# Nanobody design against an XRE-family regulator

The target was a transcriptional regulator with an XRE-family HTH domain, from Actinomycetes.

Target sequence: MTDGNRTGSALQEQAVQHLCRVLRSARETRGLTQAQIAESAGMTRNHYQLLEAGRSATGDLANPRLSTICALANVLELPLGDLLA

Starting nanobody, numbered sequentially along the chain: QVQLQESGGGLVQAGGSLRLSCAASGTFTYMLGAGWYRQAPGKERELVAGIGYEGRTNYADSVKGRFTISRDNAKNTVYLQMNSLKPEDTAVYYCAVLLMLRTPARPAYSYWGQGTQVTVSS

Predicted complex (target, then binder):
């Protein structure tokens, strides 16, 4: 039951936490650095680091674009559906 | 309810080859990715090689061209072929596998093997 004016809902928070866990686990299991992932995905290391922590640059809950999620799935070779749930 | 079986380590002369295997069994949906790590006495554990769901690989600079990581999805097994071995490759080697479990508490989780000794003599 969820609705929030703070750039997210309870479902978004849940999806972000899942995304963060899967991204971190996939990167660490393969022994890749945040810098390597960011470079391959076409984003800054700082942006990726915040995303992996579940945050935006303003400190709010992360809200990545679908294109960002697809790029990360591609770089980490993860099934897209497993990133969100 | 997940078990990893590592095998293939041992003593080998410099210039020789070994093949490590890491087979995952138990309750999980599939293997998302894997890595081989090693730790020599007095040193930090380091990545040797990693492999993704679709088979893309990455390697430590020190082993590029000599080691090959691969996976057999039907057997849920990851391999490390180690050629042109050097004494500097002597270490305990650990496999790590990321398994999709699809449970609420642990949708995906990394499991680590117990380690297998590789000793390369001059």
């Amino acid at each position: 039951m969820t609705d929030g004016n703070r750039t997210g809902s309870a479902l978004q928070e849940q999806a972000v936490q899942h995304l963060c866990r899967v991204l971190r686990s996939a990167r660490e299991t393969r022994g890749l650095t945040q810098a390597q992932i960011a470079e391959s995905a076409g984003m800054t290391r700082n942006h990726y680091q915040l995303l992996e922590a579940g945050r935006s640059a303003t400190g709010d809950l992360a809200n990545p674009r679908l294109s960002t999620i697809c790029a990360l799935a591609n770089v980490l070779e993860l099934p897209l559906g497993d990133l969100l749930a | 309810q997940v078990q990893l079986q590592e095998s293939g380590g041992g003593l080998v002369q410099a210039g020789g080859s070994l093949r490590l295997s890491c087979a995952a069994s138990g309750t999980f949906t599939y293997m998302l990715g894997a890595g081989w790590y090693r730790q020599a006495p007095g040193k930090e554990r380091e990545l040797v090689a990693g492999i993704g769901y679709e088979g893309r690989t990455n390697y430590a600079d020190s082993v590029k061209g000599r080691f090959t990581i691969s996976r057999d999805n039907a057997k849920n097994t990851v391999y490390l072929q180690m050629n042109s071995l050097k004494p500097e490759d002597t270490a305990v080697y650990y496999c790590a596998v990321l398994l999709m479990l699809r449970t609420p508490a642990r949708p995906a989780y990394s499991y680590w093997g117990q380690g297998t000794q590789v000793t390369v003599s001059s």

All structures and effects on binding described here were computed, not measured.

## Contacts at target T29, R30 and E77

The first candidate made the change S110T in CDR3, where the serine hydrogen-bonded to target T29. Basically, predicted binding did not move, and the change was set aside. Threonine kept the bond and added packing against T29, apparently too little to matter.

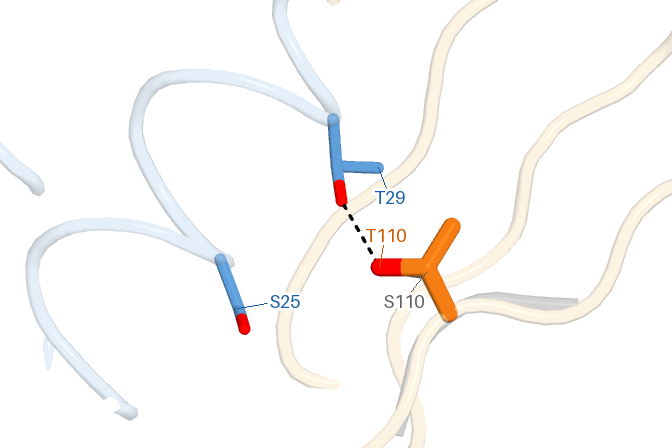
S110T near target S25 and T29, with the old side chain gray, the new one orange and target residues blue. These views use one predicted model apiece and draw its polar contacts as dashes; the text counts only contacts that most of the models share.

The next candidate combined G52R, at a CDR2 glycine grazing target R30 and E77, with P107L, at a CDR3 proline resting on target H18. Against the parent sequence, it was predicted to be a far poorer binder. No reliable pose emerged. Arginine may not have fitted the glycine's space, but neither change was tested alone.

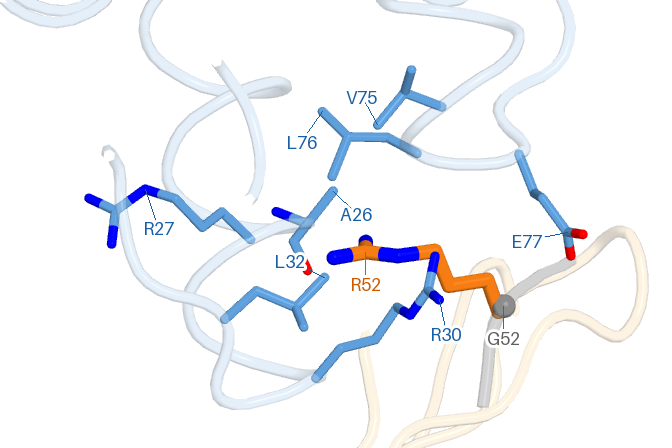
G52R laid onto the earlier pose, near target residues including R30, L76 and E77.

Y53R replaced a CDR2 tyrosine that lay against target E77 and P79 and made a backbone hydrogen bond with E77. Binding-wise, the variant was predicted to be improved, and it became the parent sequence. Arginine kept the packing and a backbone bond to E77, although binder N58 lost a bond to target R30. Positive charge probably suited the acidic E77, even without a salt bridge.

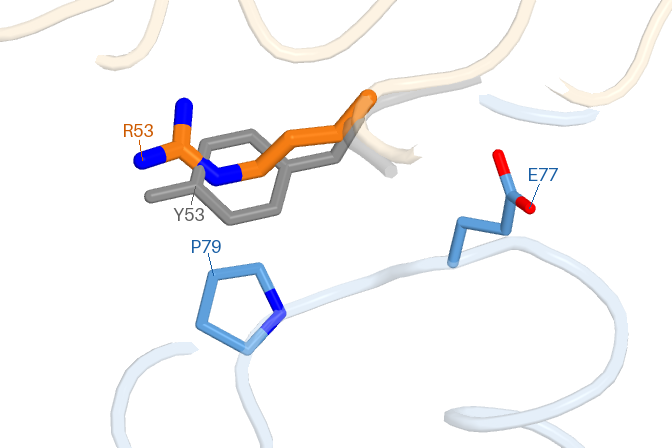
Y53R beside target E77 and P79.

## Positions bordering target R21 and R30

P104R changed a CDR3 proline that only brushed target R21. It left modelled binding about level and was not kept. The arginine also just brushed R21, evidently finding no useful partner.

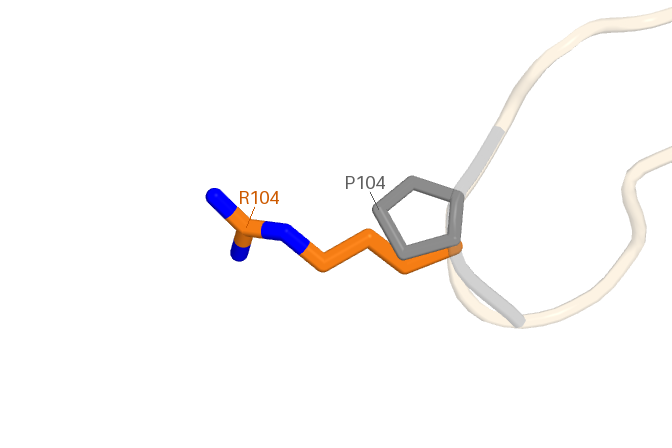
P104R, with no target residue close enough to be drawn.

I51D replaced a CDR2 isoleucine in marginal contact with target R30. The model made this a much poorer binder than the parent sequence, with no dependable pose. This isoleucine usually faces a nanobody's core, so a charge there may have unsettled CDR2.

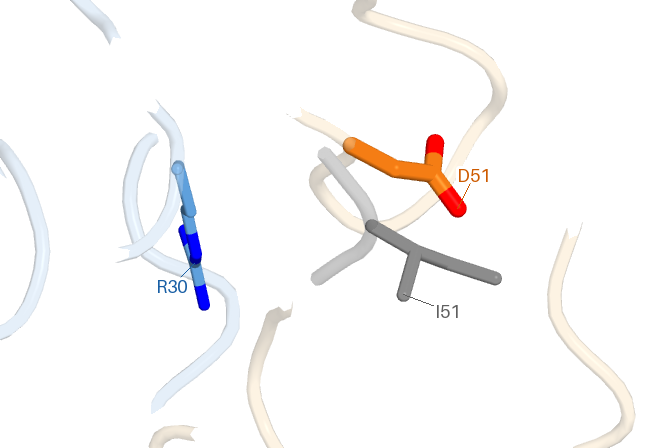
I51D near target R30.

## Around target P79 and D82

M100R, at a CDR3 methionine packed against target D82, was paired with S110T, at the serine bonded to target T29. Predicted binding improved, and both changes entered the parent sequence. Binder R100 kept the packing, formed a salt bridge with D82 and hydrogen-bonded to the backbone of target A85, while T110 added packing on T29. Binder R102 lost its own bridge to D82, and binder R56 its bond to target V75. Since S110T alone had been neutral earlier, the arginine probably supplied the gain.

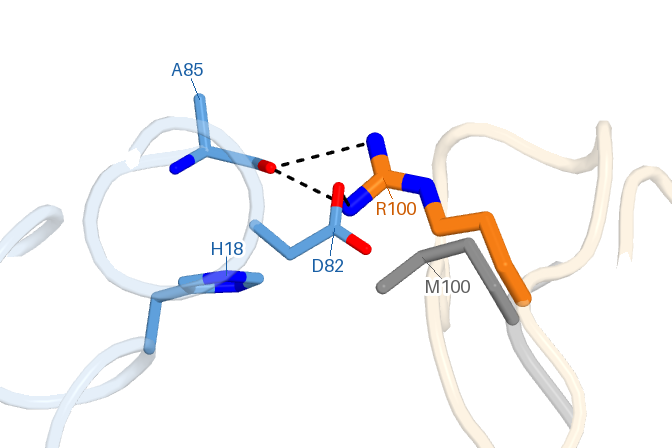
M100R with target H18, D82 and A85.

L32D altered a CDR1 leucine lying on target L78 and P79. It came with N58S, at a CDR2 asparagine that bonded to the target's R30 backbone and touched the target's L32. Together they pushed predicted binding sharply downward, and the pose became uncertain. Charge on a hydrophobic patch and a shortened hydrogen-bond donor were both plausible causes.

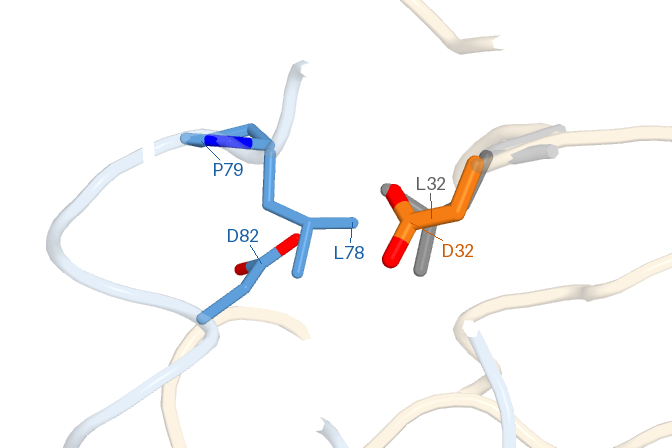
L32D laid onto the earlier pose, beside target L78, P79 and D82.

R53H replaced the arginine that packed on target E77 and P79 and made a backbone bond to E77. Compared with the parent sequence, it was predicted to bind less well. Histidine held only P79, though binder L47 gained packing on target R30. The shorter, mostly neutral side chain probably served E77 poorly.

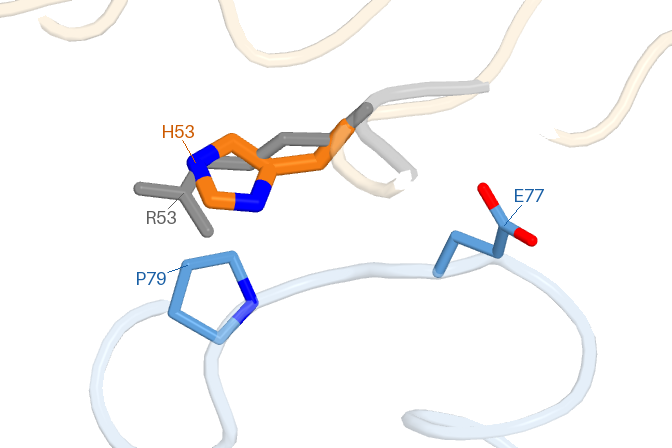
R53H beside target E77 and P79.

## The helix face around target T29

L98F enlarged a CDR3 leucine seated on target S25, A26 and T29. In the prediction, binding was badly impaired. The ring additionally reached target V22, and binder T110 gained a bond to S25. However, binder Y37 lost its bond to the T29 backbone, and binder R100 its packing on target D82. The extra bulk may have shifted the binder on the helix.

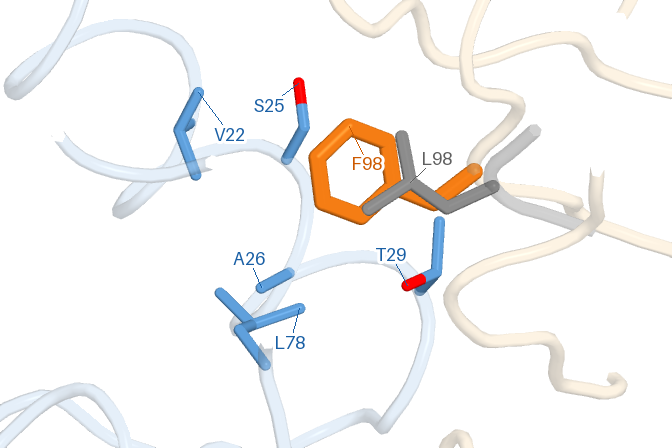
L98F against target V22, S25, A26, T29 and L78.

T110H replaced the threonine that bonded to and packed against target T29. It drove computed binding steeply down. Histidine only skimmed target S25, E28 and T29, and binder Y37 again lost its T29 bond. With serine and threonine about equal, the site seemed to favor a small hydroxyl side chain.

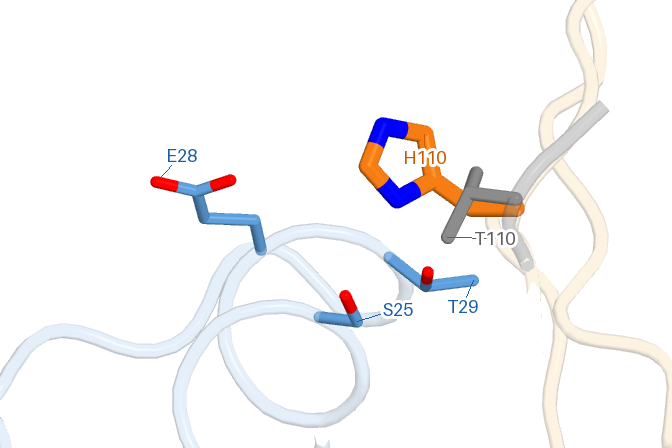
T110H near target S25, E28 and T29.

## CDR1 and its partners along the interface

Y30R replaced a CDR1 tyrosine that packed on target P79 and D82 and hydrogen-bonded to D82. Alongside it, R53Y reverted the arginine lying on target E77 and P79. This candidate was predicted to bind worse than the parent sequence. The binder's new R30 formed a salt bridge with D82 but lacked the ring's packing. Binder Y53 and E54 did not pack on E77, although binder R56 and N58 gained bonds to target R30. The earlier comparison at position 53 suggested that the reversion explained at least part of the loss.

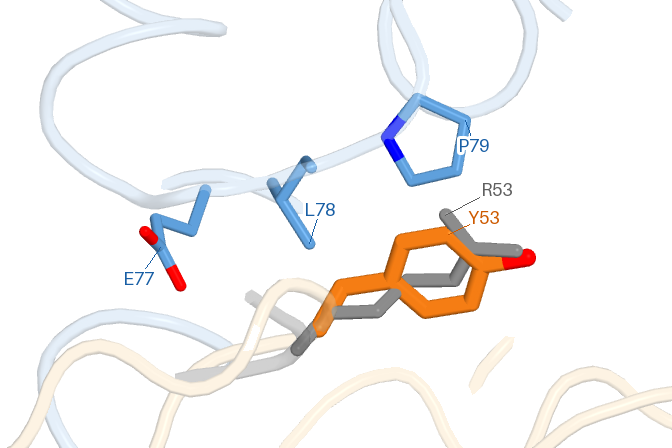
R53Y beside target E77, L78 and P79.

Another candidate joined G35L, at a glycine just touching target T29, with N58G and T110L, at residues hydrogen-bonded to the target's R30 backbone and T29 respectively. Its modelled binding was severely impaired, and it had no trustworthy pose. Added bulk near T29 and the removal of polar side chains could each have contributed.

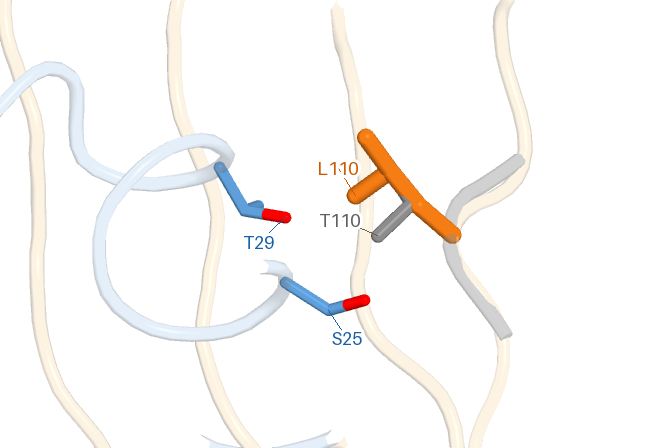
T110L laid onto the earlier pose, near target S25 and T29.

## CDR3 and CDR2 at the charged patches

P104R returned together with R106E and Y109S. Binder P104 and Y109 had no stable target contact, while binder R106 sat near the like-charged target R21. The combination pushed predicted binding upward and became the parent sequence.

Binder E106 formed a salt bridge with R21, and binder P107 now packed on R21 too. Binder R104 bridged to target D82 and bonded to the backbones of target G81 and A85, while S109 stayed out of contact. Binder Y37 lost its T29 bond, and R100 its packing on D82. Turning repulsion into attraction probably helped, but the credit could not be divided. P104R had been neutral on an earlier parent, so its new contacts may have depended on neighboring changes.

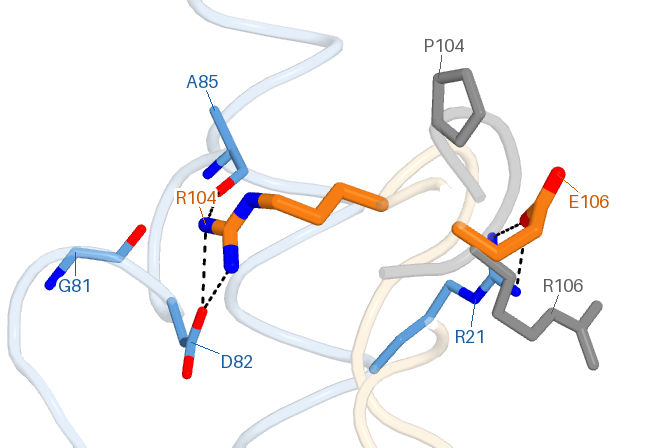
P104R and R106E with target R21, G81, D82 and A85, the old binder laid onto the new pose.

G50K and I51V changed CDR2 residues that grazed target R30. With them came R100K, at the arginine bonded to target D82 and A85. The result was expected to bind far worse than the parent sequence, and no convincing pose was found. A bulky lysine near the positive R30 was one possible cause, though no change was isolated.

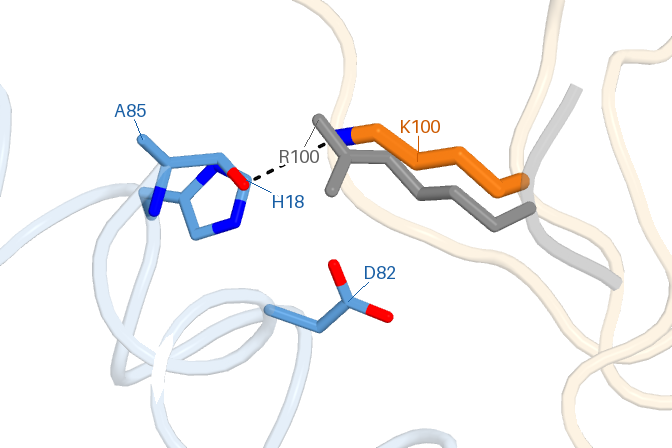
R100K near target H18, D82 and A85.

G55S altered a CDR2 glycine whose backbone bonded to target E77. Binding-wise, the prediction was essentially unchanged, and the parent sequence stayed. Serine added a hydrogen bond to E77, and binder R56 gained packing on target V75 and E77. The contacts did not explain the lack of benefit.

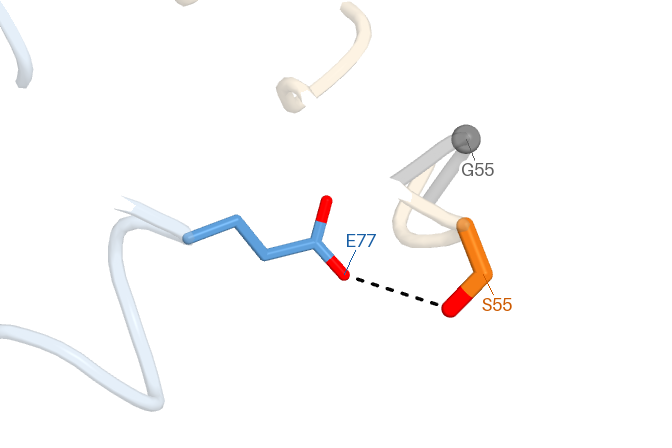
G55S beside target E77.

P107E replaced the proline packed on target H18 and R21. It lowered predicted binding. Glutamate kept that packing, reached target V22 and formed a salt bridge with R21. However, binder E106 lost its bridge to R21, and binder R104 its bonds to target G81 and D82. The new acid may have competed with E106, or the loop may have needed proline's rigidity.

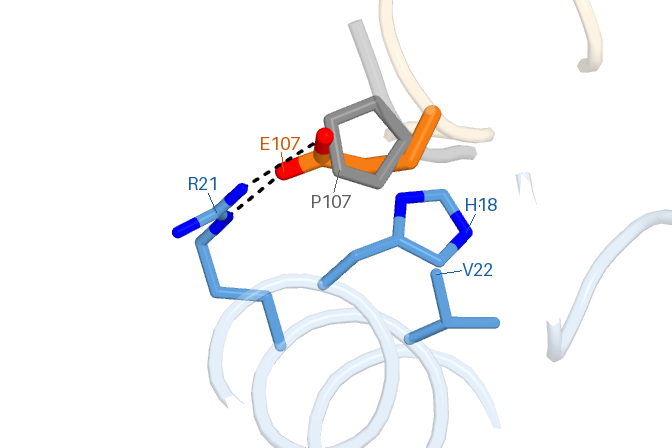
P107E with target H18, R21 and V22.

## The complete interface

The best design carried Y53R, M100R, P104R, R106E, Y109S and S110T. It had a confidently modelled interface and was predicted to bind far better than the starting nanobody.

Final sequence: QVQLQESGGGLVQAGGSLRLSCAASGTFTYMLGAGWYRQAPGKERELVAGIGREGRTNYADSVKGRFTISRDNAKNTVYLQMNSLKPEDTAVYYCAVLLRLRTRAEPASTYWGQGTQVTVSS

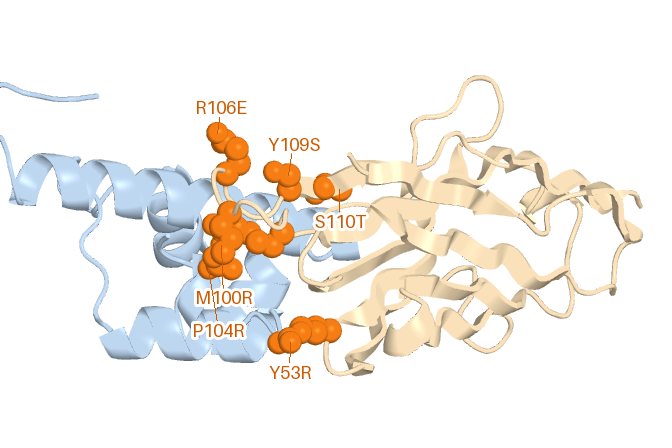
The final complex, with the target pale blue, the binder pale orange and side chains that differ from the start as orange spheres.

The predictions favored matching the target's charges: arginine at binder position 53 beside target E77, arginines at 100 and 104 toward target D82 and A85, and glutamate at 106 opposite target R21. The last two were supported only as part of a combined change.

On the target helix, they favored leucine at binder 98, serine or threonine at 110, and proline at 107. The best design also retained binder Y30 and L32 on target P79, backbone bonds from binder 53–55 to target E77, and bonds from binder Y37 and N58 to the backbone of the target's E28–G31 stretch.

The predictions argued against rings at binder 98 or 110, histidine at 53, and an acid at 51 or 107. Enlarging binder G35, G50 or G52 also looked risky, though each was tried only alongside other changes. New contacts often brought no predicted gain when existing ones were lost.